Q: The target is a PAAR domain-containing protein from Enterobacteriaceae, possibly just one domain of it: MTYRPDIHGRGMALSCDKTTTGAWLLTSLSVPNYNVCGYGLIRKGDKTTPCPACGKPGMVAEGEARFKVIDIPIAVDGCVVHCGCPEGSNRIIAPLGQWMGAGPSPAEIAQKKQAELIAQRKAEREAEEKRREEERERNRVFAKSCLRGEGCNDAGDPAGAAYQLCTDGDLSGRSAD

The starting design is a 63-residue minibinder: QSLRTRRLARQHMRRLRILEDIMVHKSDDLSDAQTIRYLRMYNRIQREFDRLVRRARRLERQQ

Predicted structure:
């Protein structure tokens, strides 16, 4: 998901989100109807998976009163989750995904893009060097087997013959097209 | 052209903000069916926004 809905400066909580203690949010809504890009909306009163810190099931205790779905406020970033932990200590993590107004400057984007290109070229050279090393190793093995009279071991064709979801997202890294 | 594509992307961003604002300020006046319609429209505009951004980034790399 490339854009999280902005609810008065707080990100909308979705079924792919976690709490500060690591519990997953569970939607009570029909996901085919109540979703943002396939992730269900979360409301006040919705449950979480058992809290990893205290072991008790969590419940979303706050919501944005100005945005209700079936008369129940939706949850946003920072909303309190009641579990067995101290009150107010467990909260929803749904940071606002700001990239038009909070993102780096065009110059910073260009610098990052150039650094990524340099790193990519370095990785490509390293991968090619590794392939050449593997080829040399295969040739050494082949040559040894011939010299031993083992029928010239051919380890196969020299041409040799070898993944969805939340804040750091299922699809965002694949927009290289 | 990259500039035209960026302009279209910003237009879609403004529409997303309008829908967010409508849902926040008028949720008490919306039926369940209207809420579902606004969410579907939001998702459609979000997908097109994502496409426009990817296109703009691709065009910039070609420069």
């Amino acid at each position: 998901m490339t854009y999280r809905p902005d609810i008065h400066g707080r990100g909308m909580a979705l079924s792919c989100d976690k709490t500060t203690t690591g519990a997953w949010l569970l939607t009570s809504l029909s996901v085919p109807n109540y979703n943002v890009c396939g992730y269900g909306l979360i409301r006040k009163g919705d449950k979480t998976t058992p809290c990893p810190a205290c072991g008790k099931p969590g419940m979303v205790a706050e919501g944005e009163a100005r945005f209700k779905v079936i008369d129940i406020p939706i949850a946003v970033d920072g909303c309190v989750v009641h579990c067995g932990c101290p009150e107010g200590s467990n909260r929803i993590i749904a940071p606002l995904g700001q990239w038009m107004g909070a993102g780096p400057s065009p110059a910073e984007i260009a610098q990052k893009k150039q650094a990524e290109l340099i790193a990519q070229r370095k990785a490509e050279r390293e991968a090619e060097e590794k392939r050449r090393e593997e080829e040399r190793e295969r040739n050494r093995v082949f040559a040894k087997s011939c010299l031993r009279g083992e029928g010239c071991n051919d380890a196969g064709d020299p041409a040799g013959a070898a993944y969805q979801l939340c804040t750091d997202g299922d699809l965002s890294g694949r927009s290289a097209d | 052209q990259s500039l035209r594509t960026r302009r279209l992307a910003r237009q879609h961003m403004r529409r997303l903000r309008i829908l967010e604002d409508i849902m926040v300020h008028k949720s008490d006046d919306l039926s369940d069916a209207q809420t579902i319609r606004y969410l579907r429209m939001y998702n459609r505009i979000q997908r097109e926004f994502d496409r426009l951004v990817r296109r703009a980034r691709r065009l910039e790399r070609q420069q």

How does it sit?

A: Its two helices lie mainly against target loops. On helix 1, M13, E20, M23, V24 and S27 meet the target's Y3, P5 to H8, and R66 to K68. On helix 2, I36, L39 and N43 meet the target loop around Y34, while Y42, Q46 and D50 reach the target's N-terminal stretch. All structures and binding effects here are computed, not measured, and may be mistaken.

Q: Binder E20 touches target P5 and hydrogen-bonds to D6's backbone. Binder Y42 rests on target P5 and V36, and binder N43 hydrogen-bonds to target N35 and C37. What do E20L, Y42F and N43R do?

A: They give a far poorer predicted binder, with no reliable placement on the target. Lost hydrogen bonds at binder 20 and 43 are a plausible cause, though no mutation is isolated.

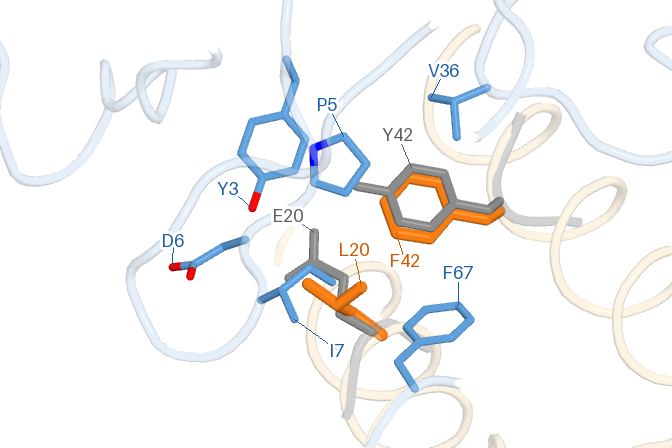
E20L and Y42F on the earlier pose near target P5, D6 and V36, with old side chains gray, new ones orange and target residues blue. In every panel, a dashed line is a polar contact in that particular model; some don't hold up in repeat predictions, and the text doesn't count them.

Q: What about Y42F with V24I and R57E? Binder V24 touches target I7, H8 and F67, while binder R57 has no steady partner.

A: Predicted binding is about the same, so the start remains the running best. The pose shifts: I24 trades target F67 for D6, F42 adds target Y3, and E57 grazes target I109. The tyrosine hydroxyl seems dispensable.

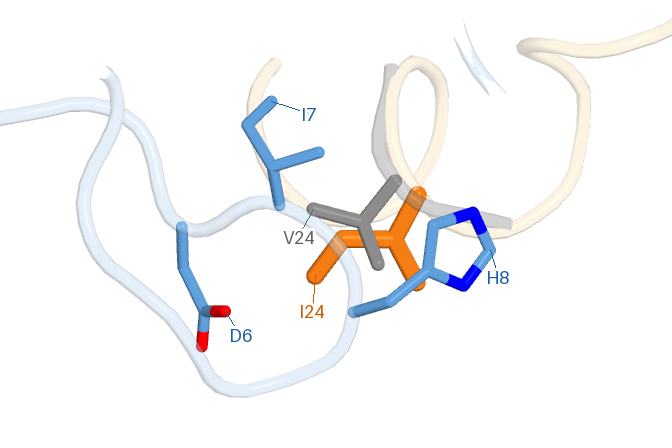
V24I beside target D6, I7 and H8.

Q: Suppose V24I comes with E20Y, at the bond to target D6, and D50E, where the aspartate hydrogen-bonds to target T2?

A: This variant is a much poorer predicted binder, and its pose is uncertain. Since V24I is tolerated in the previous combination, suspicion falls on the other mutations, perhaps especially the bulky tyrosine.

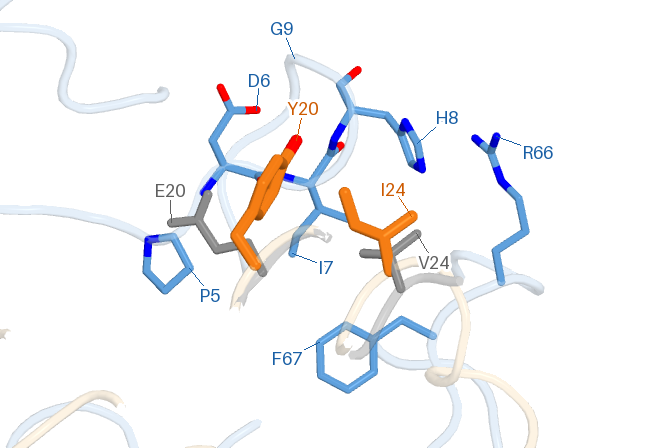
E20Y and V24I on the earlier pose, near target P5 to G9.

Q: And R40F, V53A and R61V? Binder R40 only brushes target N33, and the other two lack steady contacts.

A: The result is a far poorer predicted binder with no dependable pose. Those sparse contacts do not explain the drop.

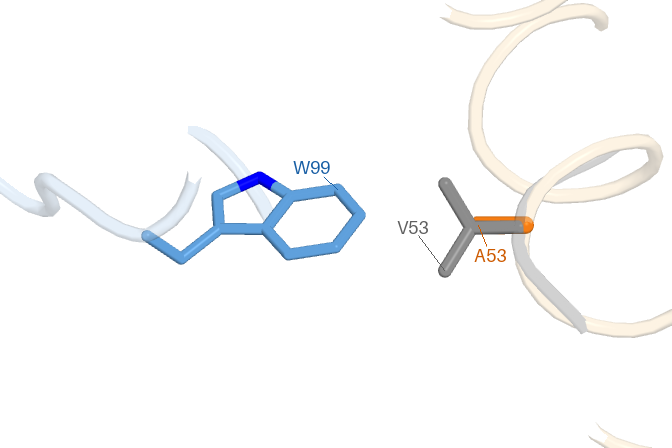
V53A on the earlier pose, with target W99.

Q: Binder I36 lies against target N33 and Y34. How does I36E fare alone?

A: That one mutation makes a much poorer predicted binder, without a settled pose. Isoleucine probably gives the target's tyrosine a nonpolar surface that a charged glutamate cannot supply.

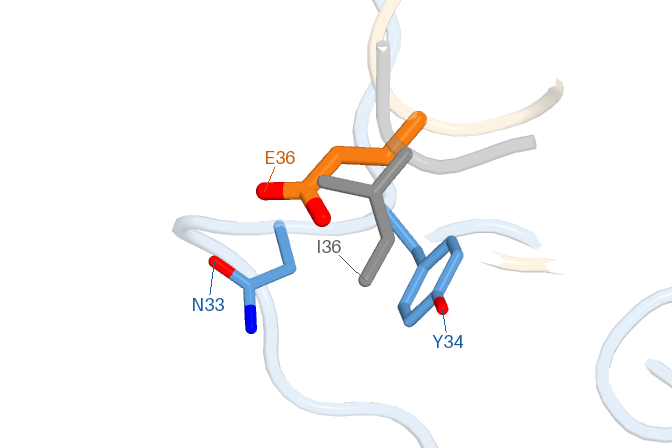
I36E beside target N33 and Y34.

Q: What does Y42W do, at the ring resting on target P5 and V36?

A: It yields a better predicted binder and becomes the running best. In a shifted pose, W42 keeps target P5, binder E20 lets go of it, and binder Q46 and D50 gain hydrogen bonds to the backbone of target M1. The broader ring may suit the proline, or the benefit may come from reseating the helix.

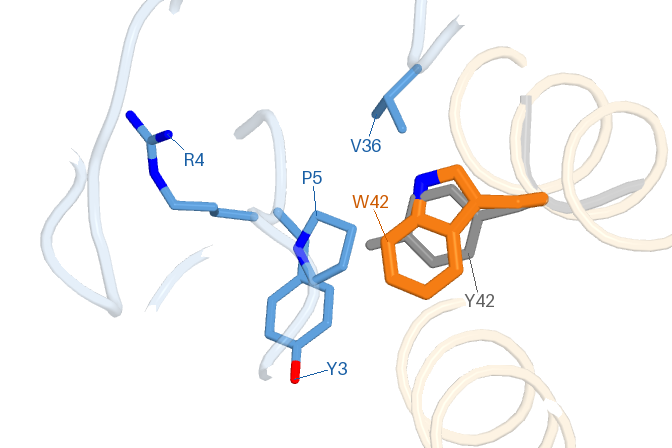
Y42W among target Y3, R4, P5 and V36.

Q: With W42 carried forward, what of Q34S, I36Y and N43G? Binder Q34 has no steady contact, I36 meets target N33 and Y34, and N43 bonds to target N35 and C37.

A: It is a far poorer predicted binder that cannot be placed reliably. Glycine removes the side-chain hydrogen bonds and may loosen the helix, although the new tyrosine could also crowd the loop.

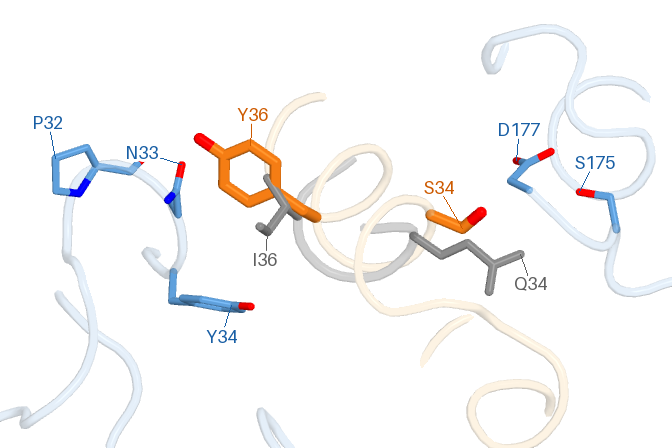
I36Y and Q34S on the earlier pose, near target P32, N33 and Y34.

Q: Binder L39 sits against target Y34 and L41, whereas binder I18 and D29 have no regular partners. What follows from I18N, D29E and L39H?

A: A much poorer predicted binder, with no clear pose. Histidine may be too polar for that hydrophobic patch, and asparagine could weaken helix 1.

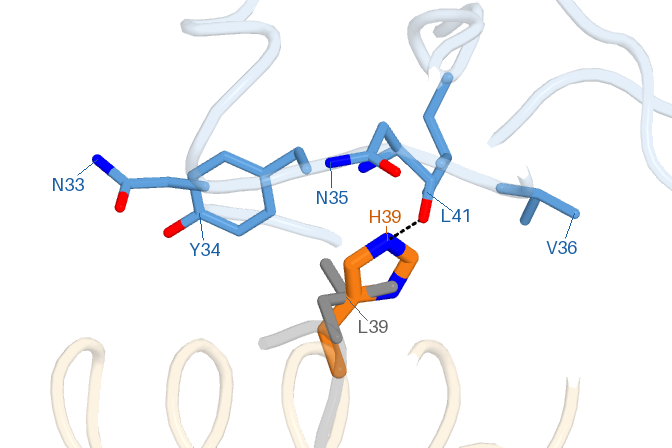
L39H near target Y34, V36 and L41.

Q: How about L39M at that patch, with M41L and Q46D? Binder M41 has no steady contact, and Q46 hydrogen-bonds to the backbone of target M1 and Y3.

A: This too is a far poorer predicted binder, its placement unresolved. Aspartate is shorter than glutamine and lacks its hydrogen-bond donor, which may matter, but the other mutations could contribute.

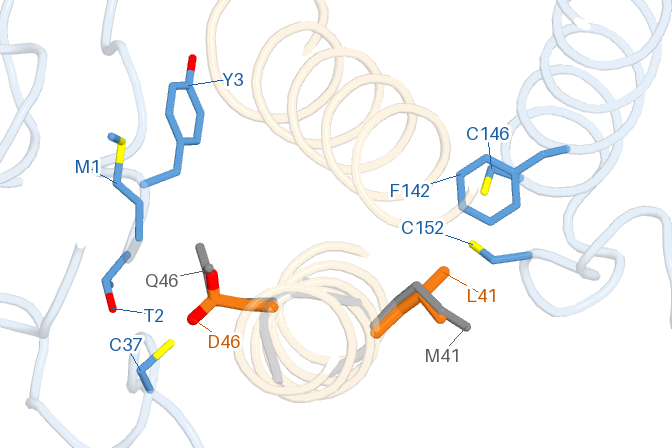
Q46D and M41L on the earlier pose, with target M1, Y3 and C37.

Q: And L39F, again facing target Y34 and L41, with R7W and R17V? Binder R7 has no steady partner, and R17 grazes target Y3.

A: The variant is a poorer predicted binder. The pose moves and F39 adds target M12 and V36, while W7 and V17 make no lasting contact. The ring may displace the helix, or losing the arginines may cost something, so more contact need not help.

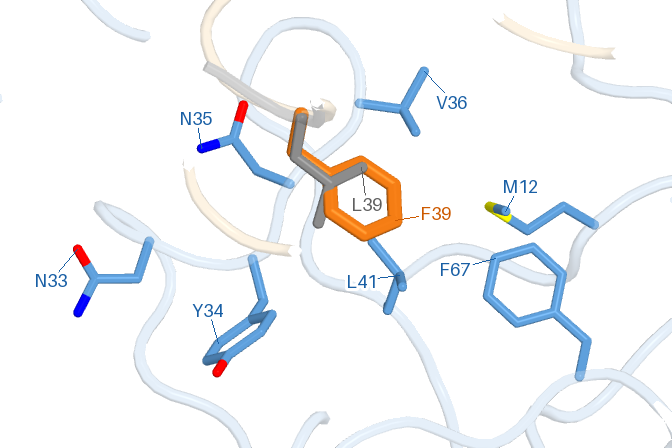
L39F among target M12, Y34, V36 and L41.

Q: What about S27L, T35I, R40S and R57V? In the running best, S27 and R57 lack steady contacts, T35 brushes target Y34, and R40 hydrogen-bonds to target N33.

A: Together they make a poorer predicted binder. I35 settles against target Y34 and V69, but the other new residues find no steady partner. The bond to target N33 disappears, and the shift separates binder V24 from target F67 and breaks binder Q46's bond to target M1. These losses may outweigh the added packing.

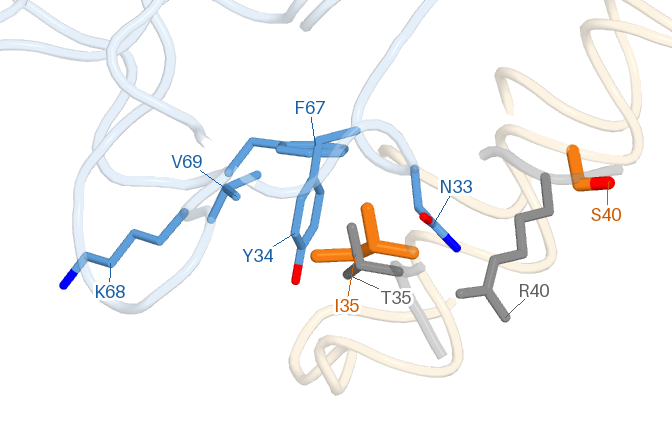
T35I and R40S near target N33, Y34 and V69.

Q: Binder M23 leans on target F67. What happens with M23L plus S27N and R57E, at those two unengaged positions?

A: This is a better predicted binder, and all three mutations join the running best. As the pose adjusts, L23 keeps target F67, N27 touches that ring and hydrogen-bonds to the backbone of target K68, and E57 grazes target M1. The asparagine's amide is a plausible contributor, though its effect is not isolated.

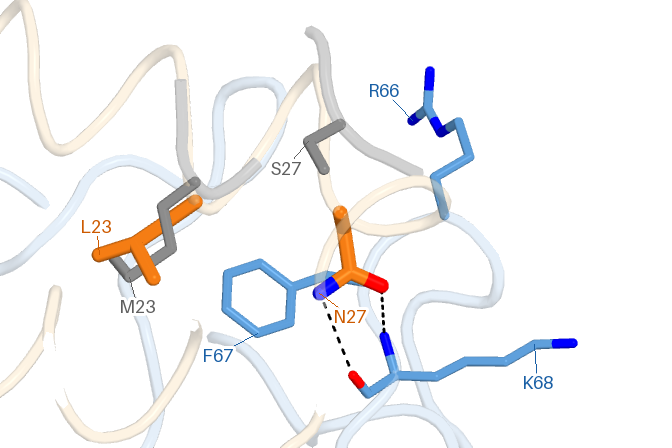
S27N and M23L beside target R66, F67 and K68.

Q: What do R17K, D29E and Q46F do? Binder R17 and D29 have no steady contacts, while Q46 bonds to target M1 and Y3 and touches T2 and C37.

A: Predicted binding is essentially unchanged, and the running best stays. F46 lies against target Y3 and C37, K17 grazes target Y3, and E29 remains free. The pose shifts, and binder D50 loses target M1. Aromatic packing may roughly repay the lost hydrogen bonds.

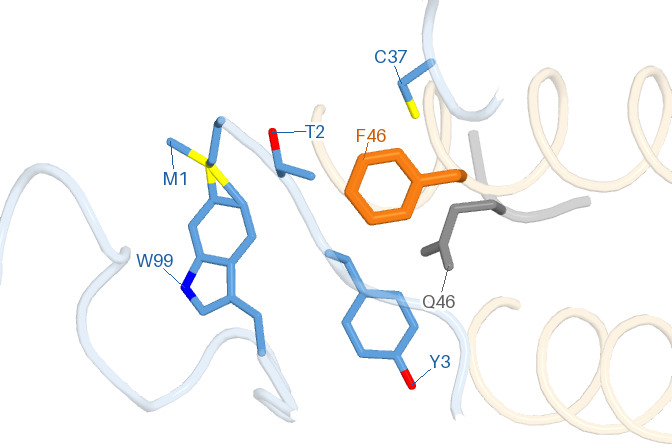
Q46F near target M1, Y3 and C37.

Q: And L23K, L39Y and N43Y? The old residues meet target F67, Y34, and N35 to C37, respectively.

A: They produce a far poorer predicted binder with no trustworthy pose. Tyrosine probably cannot reproduce asparagine's close backbone bonds, and both leucine sites become more polar, so any of the three could be responsible.

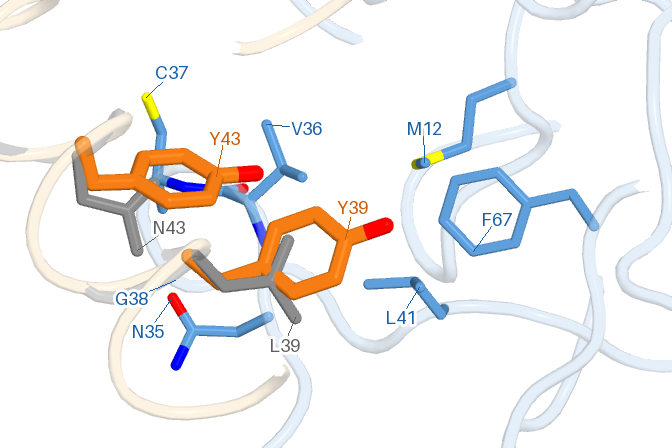
N43Y and L39Y on the earlier pose, near target N35, C37 and L41.

Q: Binder L23 touches target F67, binder W42 touches target P5, and binder D50 bonds to target M1 and T2. How do L23F, W42F and D50E fare?

A: The outcome is a poorer predicted binder. F42 reaches target Y3, P5 and V36, but F23 has no steady contact and E50 keeps only target T2. In the altered pose, binder N27 loses target F67 and K68. New contacts from binder L30 and D32 to that loop apparently do not compensate.

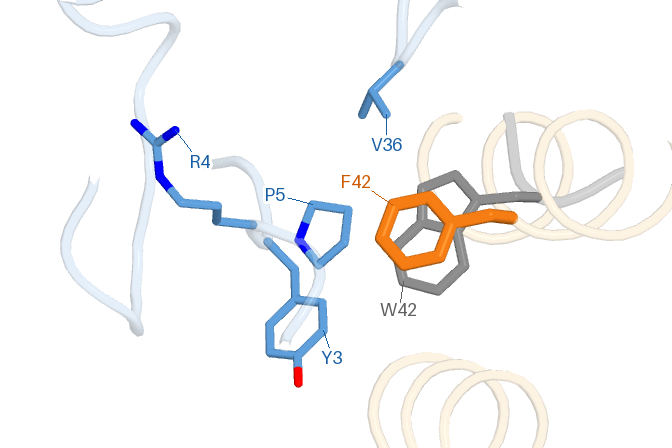
W42F among target Y3, R4, P5 and V36.

Q: What about T5L, E20D, H25D and Q46F? Binder T5 has no steady partner, E20 bonds to target D6, H25 brushes target H8, and Q46 bonds to target M1 and Y3.

A: The running best takes all four, as this is a better predicted binder. D20 keeps the bond to target D6 and adds P5, D25 hydrogen-bonds to target H8, F46 meets target Y3 and C37, and L5 stays free. The pose shifts, bringing binder M13 and F49 onto target W99 while binder D50 loses its bonds. Since Q46F brings no net gain in its earlier combination, the aspartates may matter, alone or together with the ring.

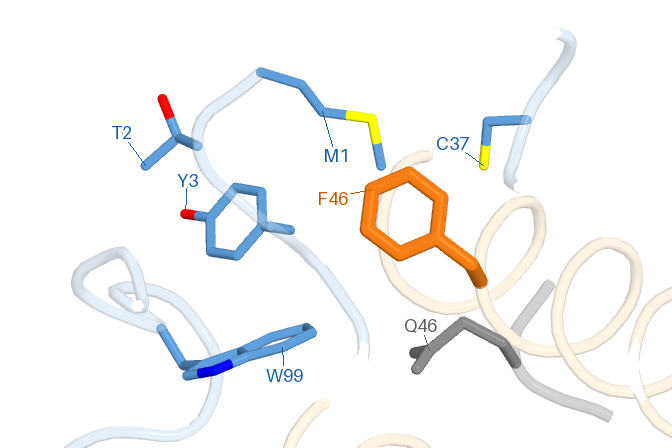
Q46F with target Y3, C37 and W99.

Q: Binder R17 has no steady contact here. What does R17K do alone?

A: It gives a comparable predicted binder and is not kept. Lysine likewise finds no partner and preserves the charge, which probably explains the result.

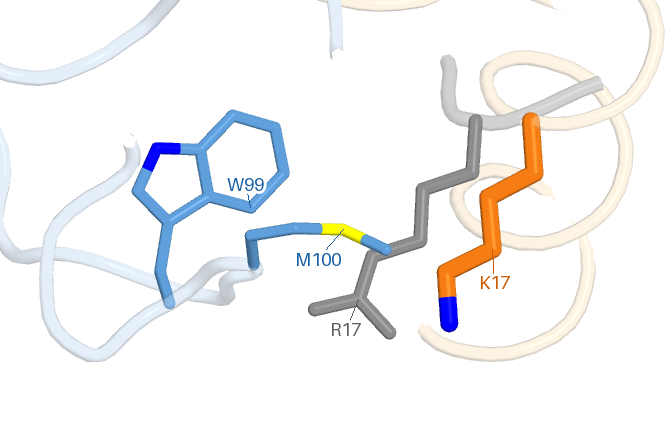
R17K with target W99 and M100.

Q: Which design is best overall?

A: The one carrying T5L, E20D, M23L, H25D, S27N, Y42W, Q46F and R57E: QSLRLRRLARQHMRRLRILDDILVDKNDDLSDAQTIRYLRMWNRIFREFDRLVRRAERLERQQ

It is a far better predicted binder than the start, with a confidently modelled interface that includes a salt bridge from binder R10 to target E108.

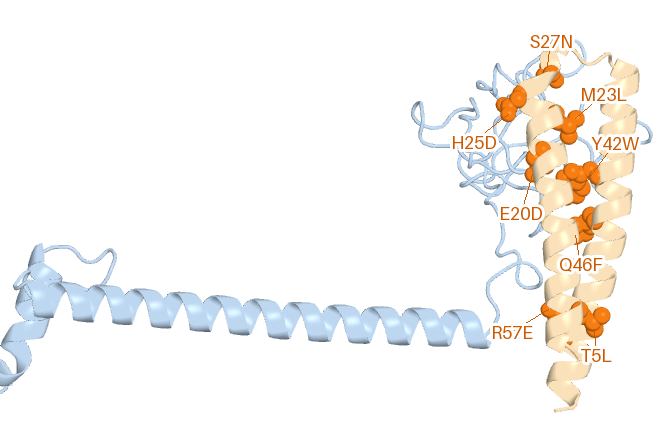
The final complex, with the target pale blue, the binder pale orange and side chains that differ from the start as orange spheres.

Q: What does this target want from a binder?

A: The predictions favor aliphatic side chains against its loops: binder L23 on target F67, V24 on target I7 and H8, and I36 and L39 around target Y34. Toward the target's N-terminus they favor rings, most clearly binder W42 on target P5, with F46 and F49 on target Y3 in the best design. Binder M13 and F49 also cover target W99. Short polar side chains supply the hydrogen bonds: binder D20, N27 and N43 to the target's backbone, and D25 to target H8.

The clearest thing to avoid is glutamate at binder 36. The predictions also lean against bulky replacements at 20, rings at 23 or 39, aspartate at 46 and replacing N43, though those warnings all come from variants with several mutations.